Our target was MsrA from Mycoplasmoidaceae, an enzyme that repairs oxidized methionine. The site lay across the exposed face of a group of strands, bordered by loops, a helix and the N-terminus, and the binder was a nanobody, numbered here sequentially along its chain. Every structure and binding effect came from computer modelling, and none was measured.

The target sequence: MGMIVIGGGCFWGVQHLIRDISGVYHTTVGYANANENRPITYSQVCSGTTGAVEVVEVFYNKKILPLERLLNIVFQHVDPTTLNQQGNDKGSQYRSGVYFTDINDLPKITQFLKNLQHQYNQPIVTEVEHLRNYFLAEEYHQNYLIKNPNGYCHIKF

The starting nanobody: QVQLVESGGGLVQAGDSLRLSCAASGLRHKPRYLGWFRQAPGREREFVASIINPTSTRYGTDSVKGRFAISRDNAKNTMYLQMNSLKPEDTAVYYCAAHVRLTGGGFKDYWGQGTQVTVSS

The predicted pose of the binder on its target:
């Protein structure tokens, strides 16, 4: 069983992209790597004062869905070269990132991004960090595009 | 130190119900993820259901959706799988798994030893 945390813009769209990928067991949306290790709200994150990223927590089958394949699917839809924004969503919470808890994932992530760089003339700025903290987002945000099929999504399906 | 122990398996008839339990011990933190998996003889281990919190649950296949219900009781450090309308194809060893924060940082996966469920036609 694998676990990885991924930021790629508004977490409504990123969760919708990931949740039904073959080999994904479960996803949640939340706020990762805030400056302070205490619970934070959507409003606080949107203020830009928390340092947190909007992310998707992903539990998956490593044999069916190798980490590199999961990352490839995500980064077909996420621009890794834009700092503190994704599409029309501007703010540090929308920065792209891959946050790991298993140190053995780090070389796989860095090699993936190294290979991905060949597709871009601009430097990849996607964060690669150890997951320091994770705060589950409010229930309203969980599986938002299932509950609200016509809702905002920065990802074209 | 962390141990997961399944119980509640047995031999039942098609159409019956069973409730599996997964008791966790040695935990310092609530697991981020709890799940049920099953393995029939000669088959790969299959995802059945998972829970992160009472409103965040996931089911593996359409065949178990609507028949099985996962829940957890944090006070007892116990996860449950209610299995209704059991079918012979549900026959398997059922395993619980947890993704748990370790003291001093990091995470680890733990697996139980499994409990046998046999559904006769």
């Amino acid at each position: 069983m694998g676990m990885i945390v991924i930021g790629g813009g508004c977490f409504w769209g990123v969760q919708h992209l990931i949740r039904d990928i073959s080999g994904v067991y479960h996803t949640t949306v939340g706020y990762a790597n805030a400056n302070e290790n205490r619970p934070i709200t959507y409003s606080q994150v949107c203020s830009g004062t928390t340092g947190a990223v909007e992310v998707v927590e992903v539990f998956y089958n490593k044999k069916i869905l190798p980490l590199e394949r999961l990352l490839n699917i995500v980064f077909q839809h996420v621009d890794p070269t834009t700092l503190n924004q994704q599409g029309n969503d501007k703010g540090s919470q929308y920065r792209s990132g891959v946050y790991f808890t298993d140190i053995n994932d780090l070389p796989k992530i860095t090699q993936f991004l190294k290979n991905l760089q060949h597709q871009y003339n601009q430097p990849i700025v996607t964060e690669v960090e150890h997951l320091r903290n994770y705060f589950l987002a409010e229930e309203y945000h969980q599986n938002y595009l299932i509950k609200n099929p016509n809702g905002y999504c920065h990802i074209k399906f | 130190q962390v141990q997961l122990v399944e119980s509640g398996g047995g031999l039942v008839q098609a159409g019956d119900s069973l409730r599996l339990s997964c008791a966790a011990s040695g935990l310092r933190h609530k697991p981020r993820y709890l799940g049920w998996f099953r393995q029939a003889p000669g088959r790969e281990r299959e995802f059945v259901a998972s829970i992160i919190n009472p409103t965040s649950t996931r089911y593996g296949t359409d065949s178990v959706k609507g028949r099985f219900a996962i829940s957890r009781d944090n006070a007892k450090n116990t996860m449950y799988l209610q299995m209704n309308s059991l079918k012979p194809e549900d026959t398997a060893v059922y395993y619980c798994a947890a993704h748990v924060r370790l003291t001093g940082g990091g995470f680890k996966d733990y697996w139980g030893q499994g409990t046998q469920v046999t559904v006769s036609s």

At the outset, the nanobody's CDR2 gathered around the target's His26, and CDR1 reached Glu57 and Phe59. CDR3 lay against Met1, Met3 and Thr101, while the framework phenylalanines Phe37 and Phe47 rested on Tyr25. Each trial was compared with its parent, the best design up to that point.

The first trial, T57S/R58Y in CDR2, was predicted to impair binding. The nanobody's Thr57 had only grazed the target's His26, but Arg58 had packed against it, formed a salt bridge with Asp20 and hydrogen-bonded to the backbone of Arg19. The variant could not be placed reliably. Tyrosine cannot supply that positive charge, a plausible cause, though the two substitutions were not separated.

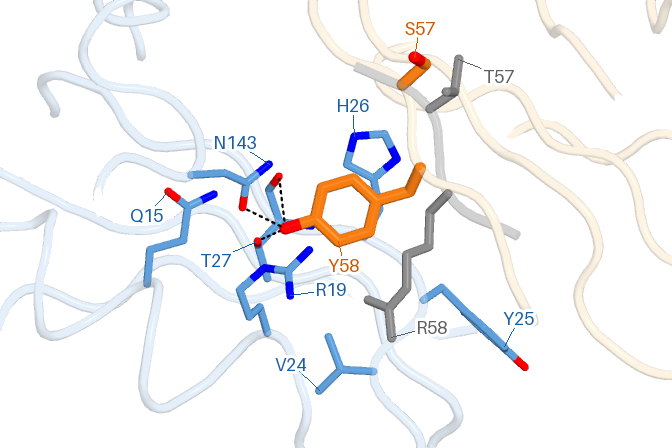
T57S/R58Y near the target's Arg19, Tyr25 and His26, with old side chains in gray, new ones in orange and target residues in blue. Dashes in these pictures mark polar contacts in a single prediction; the description keeps to bonds found in a majority of the models.

With S56A/R58Q, also in CDR2, predicted affinity fell. The nanobody's Ser56 had hydrogen-bonded to the target's His26 through both side chain and backbone. Alanine lacks the hydroxyl, and glutamine is shorter than arginine and neutral. Either could have mattered, and no dependable model of the complex emerged.

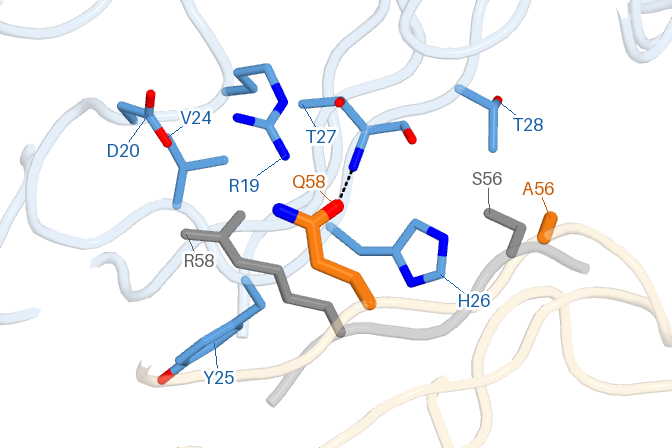
S56A/R58Q beside the target's Arg19, Asp20 and His26.

P54D, in the same loop, was predicted to improve binding. Neither proline nor aspartate made steady contact with the target, and the neighboring Thr55 actually lost its hydrogen bond to the target's Glu139. The contacts therefore did not explain the result. The Asp54 design became the parent.

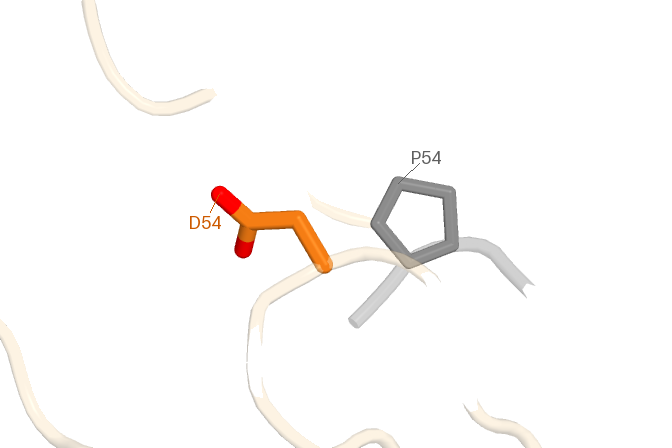
P54D, with no target residue close enough to be drawn.

R32P/S50L brought a large predicted loss. In CDR1, Arg32 had formed a salt bridge with the target's Glu57 and packed on Tyr134, while in CDR2, Ser50 had hydrogen-bonded to His26. Neither proline nor leucine has a side chain capable of those polar interactions. With no reliable placement for the variant, the blame could not be divided.

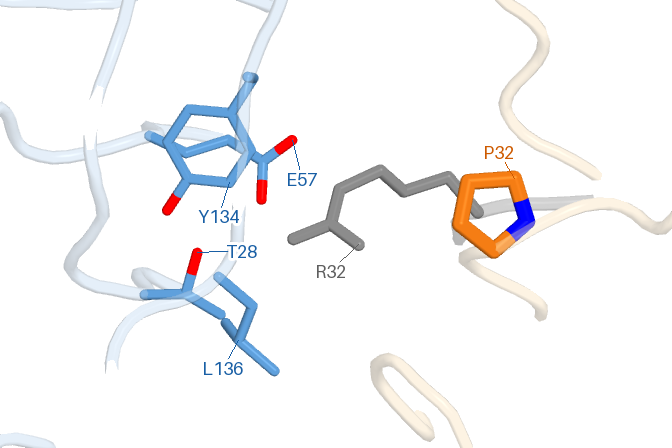
R32P laid onto the parent's pose, near the target's Glu57, Tyr134 and Leu136.

Next came R58I alone, and predicted affinity fell sharply. The binding mode became uncertain, but this time a single substitution was responsible. Isoleucine is short, branched and nonpolar, so it presumably could not replace arginine's bonds to the target's Asp20 and the Arg19 backbone. Those seemed to outweigh any repulsion from Arg19's own positive charge.

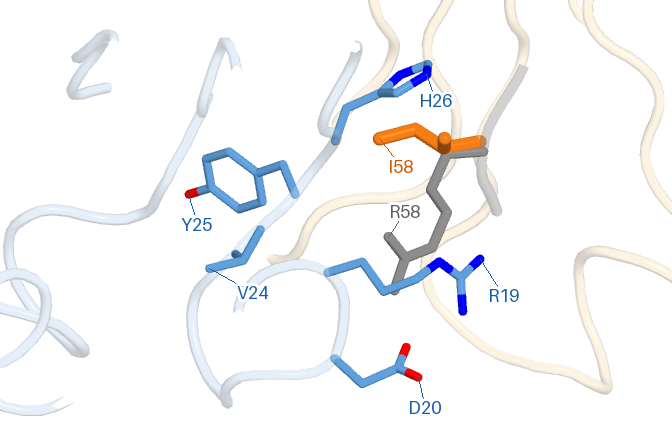
R58I laid onto the parent's pose, near the target's Arg19, Asp20 and His26.

For I51P, the predicted effect was strongly negative. This CDR2 isoleucine had scarcely met the target's His26, so lost contact explained little. Proline restricts the backbone and removes its amide hydrogen, and it may have distorted the stretch that presented Ser50 and Ile52. That remained a guess, since the complex could not be modelled with confidence.

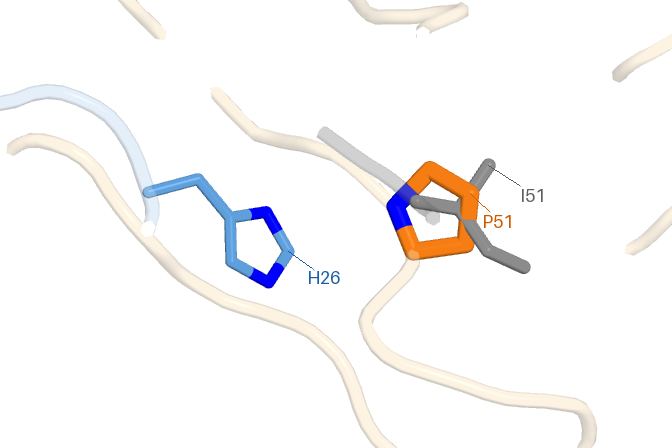
I51P laid onto the parent's pose, beside the target's His26.

H99L/G106D, in CDR3, gave a large predicted gain. In the parent, His99 had packed on the target's Phe59; leucine covered both Phe59 and Met3, a good chemical match for that greasy patch. Gly106 had merely brushed Thr101, whereas aspartate packed on Thr101 and Asp102 and hydrogen-bonded to His130 and the backbone of Ile103, despite Asp102's like charge.

The surroundings changed too. The nanobody's Phe107 gained packing on the target's Met3 and a backbone-to-backbone hydrogen bond with Thr101, and framework Phe37 reached Met1. The loop appeared better seated, though neither substitution could take sole credit. Both were carried forward.

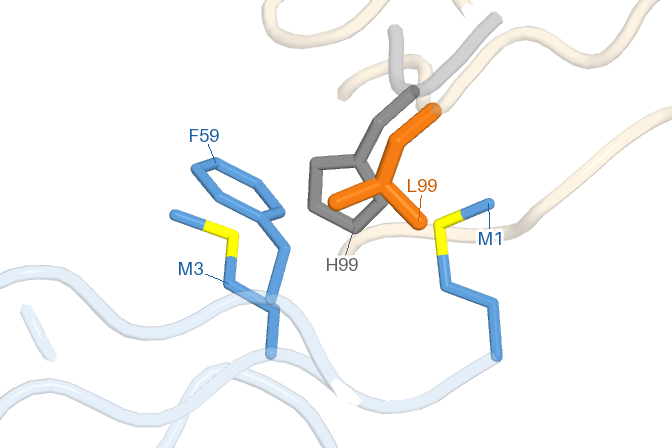
H99L among the target's Met1, Met3 and Phe59.

The R58K/D106G variant was predicted to bind much more weakly. Lys58 still packed on the target's His26 and sat near the positive Arg19, but lost the Asp20 salt bridge and the bond to Arg19's backbone. Charge alone evidently did not reproduce arginine's reach and geometry. Meanwhile, glycine at 106 gave up the hydrogen bonds to Ile103 and His130, and the nanobody's Phe107 lost its backbone bond to Thr101. Both edges of the interface had lost contacts at once.

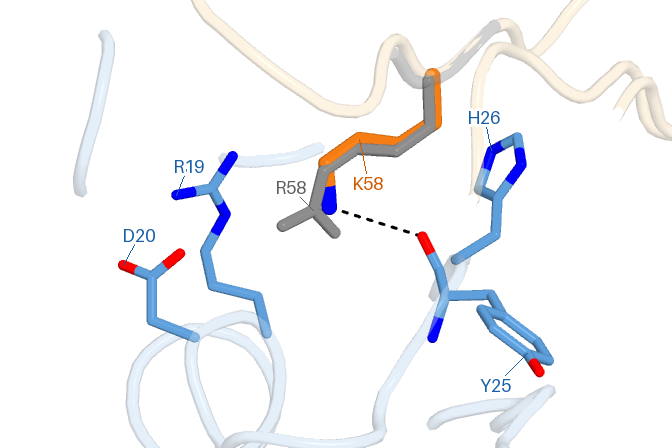
R58K near the target's Arg19, Asp20 and His26.

F107S/D109Y, in CDR3, was predicted to impair binding severely. Ser107 kept the backbone bond to the target's Thr101 but lost the ring's packing on Met3 and Thr101. Tyr109 packed on Met1 and Gly2, exchanging aspartate's hydrogen bond to the Met1 backbone for one to Gly2. Elsewhere, the nanobody's Trp111 gained contact with Met1, and Arg32 lost contact with Phe59. The additions around the N-terminus apparently could not make up for what was lost.

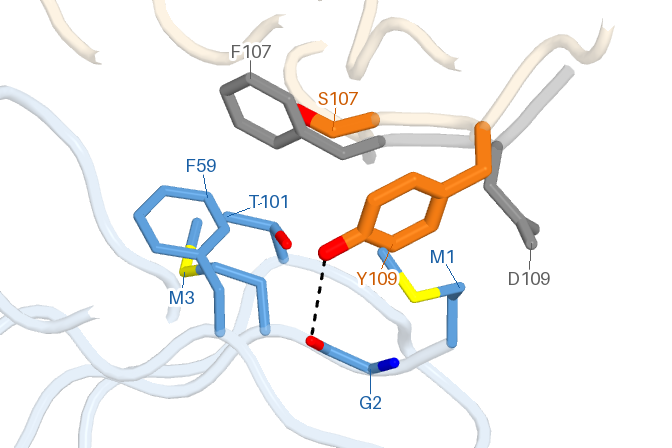
F107S/D109Y near the target's Met1, Gly2, Met3 and Thr101.

Predicted affinity dropped steeply with I52W/R58Q, in CDR2. The nanobody's Ile52 had nestled among the target's His26, Thr28 and Phe59, where tryptophan may have been too bulky. However, glutamine also removed Arg58's charge, which might have sufficed by itself, and there was no trustworthy structure to tell us more.

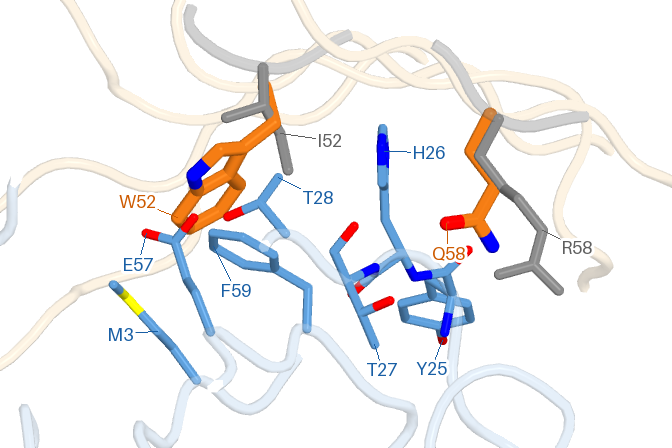
I52W/R58Q laid onto the parent's pose, near the target's His26, Thr28 and Phe59.

I52V/N53F, again in CDR2, was predicted to bind more tightly. Valine, a little smaller than isoleucine, retained the packing on the target's His26, Thr28 and Phe59. Asn53 had touched Leu136, and phenylalanine extended across both Leu136 and Tyr134, while the nanobody's Arg32 lost its contact with that tyrosine. An aromatic ring suits such a nonpolar surface and may have driven the gain, although it was not tested alone. This design became the parent.

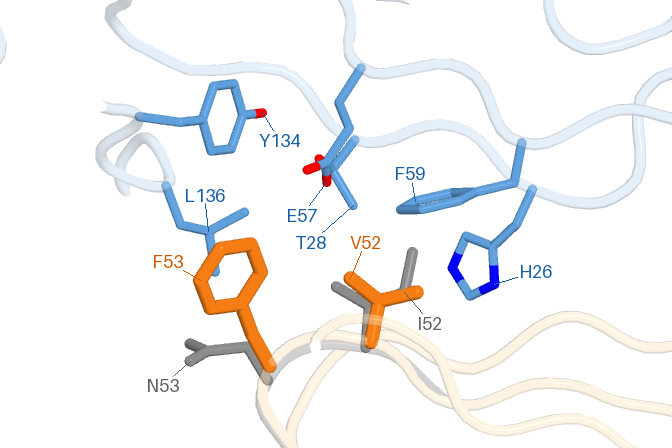
I52V/N53F near the target's His26, Thr28, Phe59, Tyr134 and Leu136.

S50L/F53L led to a large predicted loss. Leucine at 50 could not offer serine's hydrogen bond to the target's His26, and leucine at 53 replaced the ring that had covered Tyr134 and Leu136. As in the earlier trial containing S50L, the variant found no convincing position on the target. That cast suspicion on Leu50 without isolating it.

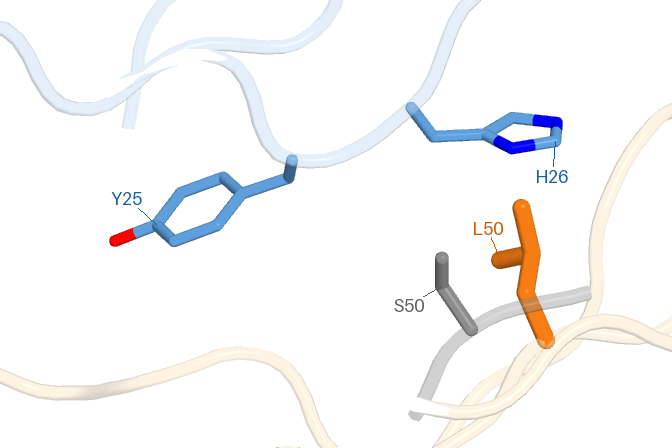
S50L beside the target's Tyr25 and His26.

F107G by itself made predicted affinity fall markedly. Glycine kept no steady contact, losing both the packing on the target's Met3 and Thr101 and the backbone bond to Thr101. Next door, the nanobody's Asp106 lost its Thr101 contact and its hydrogen bonds to Ile103 and His130. The ring thus seemed to brace this part of CDR3 as well as to cover target surface.

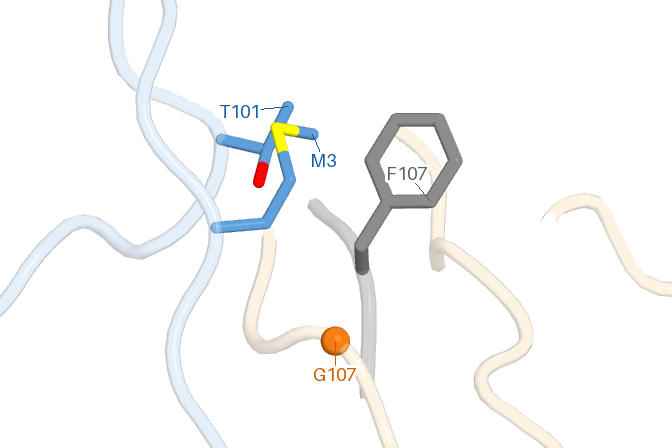
F107G near the target's Met3 and Thr101.

The predicted effect of L99H/F107G was also strongly negative. His99 touched the target's Met3 and Phe59 just as leucine had, but Gly107 only skimmed Thr101. The nanobody's Arg32, Phe37 and Asp106 each lost some packing, while Arg101 gained contact with the target's Thr101 and Ser56 a backbone bond to His26. Since F107G alone had already been costly, this said little about position 99.

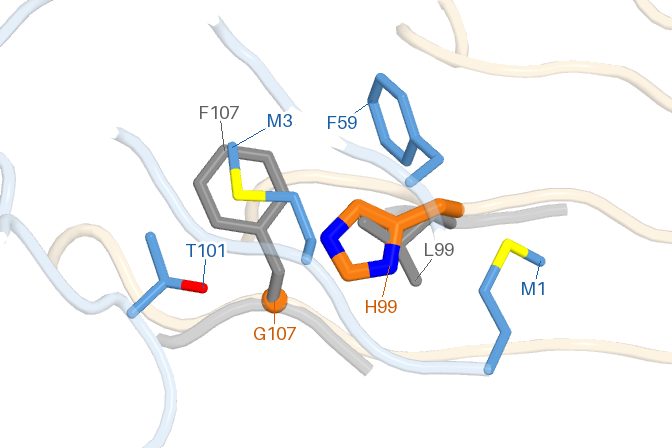
L99H/F107G among the target's Met1, Met3, Phe59 and Thr101.

G105R, in CDR3, left predicted binding essentially unchanged. Glycine had lightly touched the target's His130, and arginine packed on His130 and Arg132, while the nanobody's Glu44 gained a salt bridge with the target's Lys63. The added contacts brought no clear benefit, perhaps because exposed, flexible side chains pay a price to become ordered. The parent was kept.

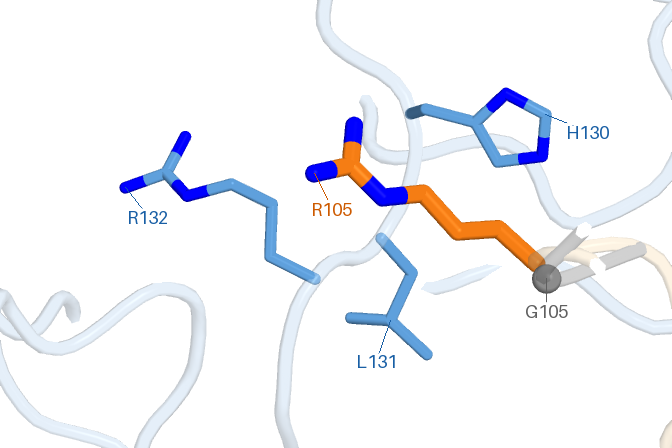
G105R beside the target's His130, Leu131 and Arg132.

The best design overall therefore carried I52V/N53F/P54D/H99L/G106D. It was predicted to bind far more tightly than the starting nanobody, and its interface was modelled with confidence.

Its sequence: QVQLVESGGGLVQAGDSLRLSCAASGLRHKPRYLGWFRQAPGREREFVASIVFDTSTRYGTDSVKGRFAISRDNAKNTMYLQMNSLKPEDTAVYYCAALVRLTGGDFKDYWGQGTQVTVSS

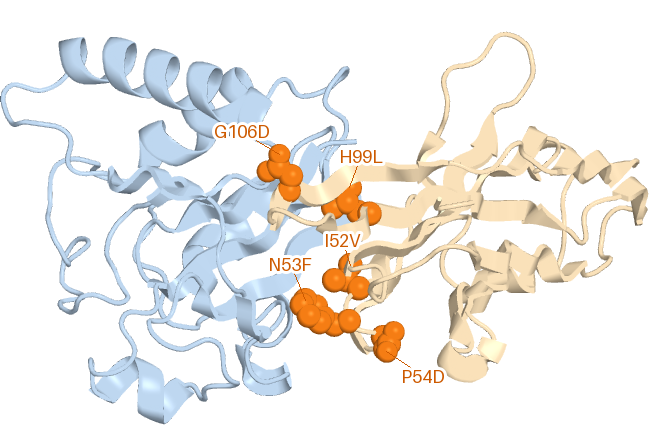
The whole final complex, with the target in pale blue, the nanobody in pale orange and side chains that differ from the start as orange spheres.

So what did this target want? The predictions most clearly favored two nanobody residues, each tested by a single substitution: arginine at 58, bonded to the target's Asp20 and the Arg19 backbone, and phenylalanine at 107, covering Met3 and Thr101. On evidence from paired substitutions, they also favored nonpolar side chains over the hydrophobic patches: leucine at 99 against Met3 and Phe59, a compact residue at 52 by Thr28 and Phe59, and an aromatic ring at 53 over Tyr134 and Leu136.

Around that packing, the preferred designs had aspartate at 106 bonding to the target's Ile103 and His130, small hydroxyl side chains at 50 and 56 for His26, and arginine at 32 for Glu57. Aspartate at 54 helped in the predictions for reasons that remained unclear. They argued against replacing Arg58, stripping the ring from 107 or putting proline at 51, and, less certainly, against bulky side chains at 50 and 52.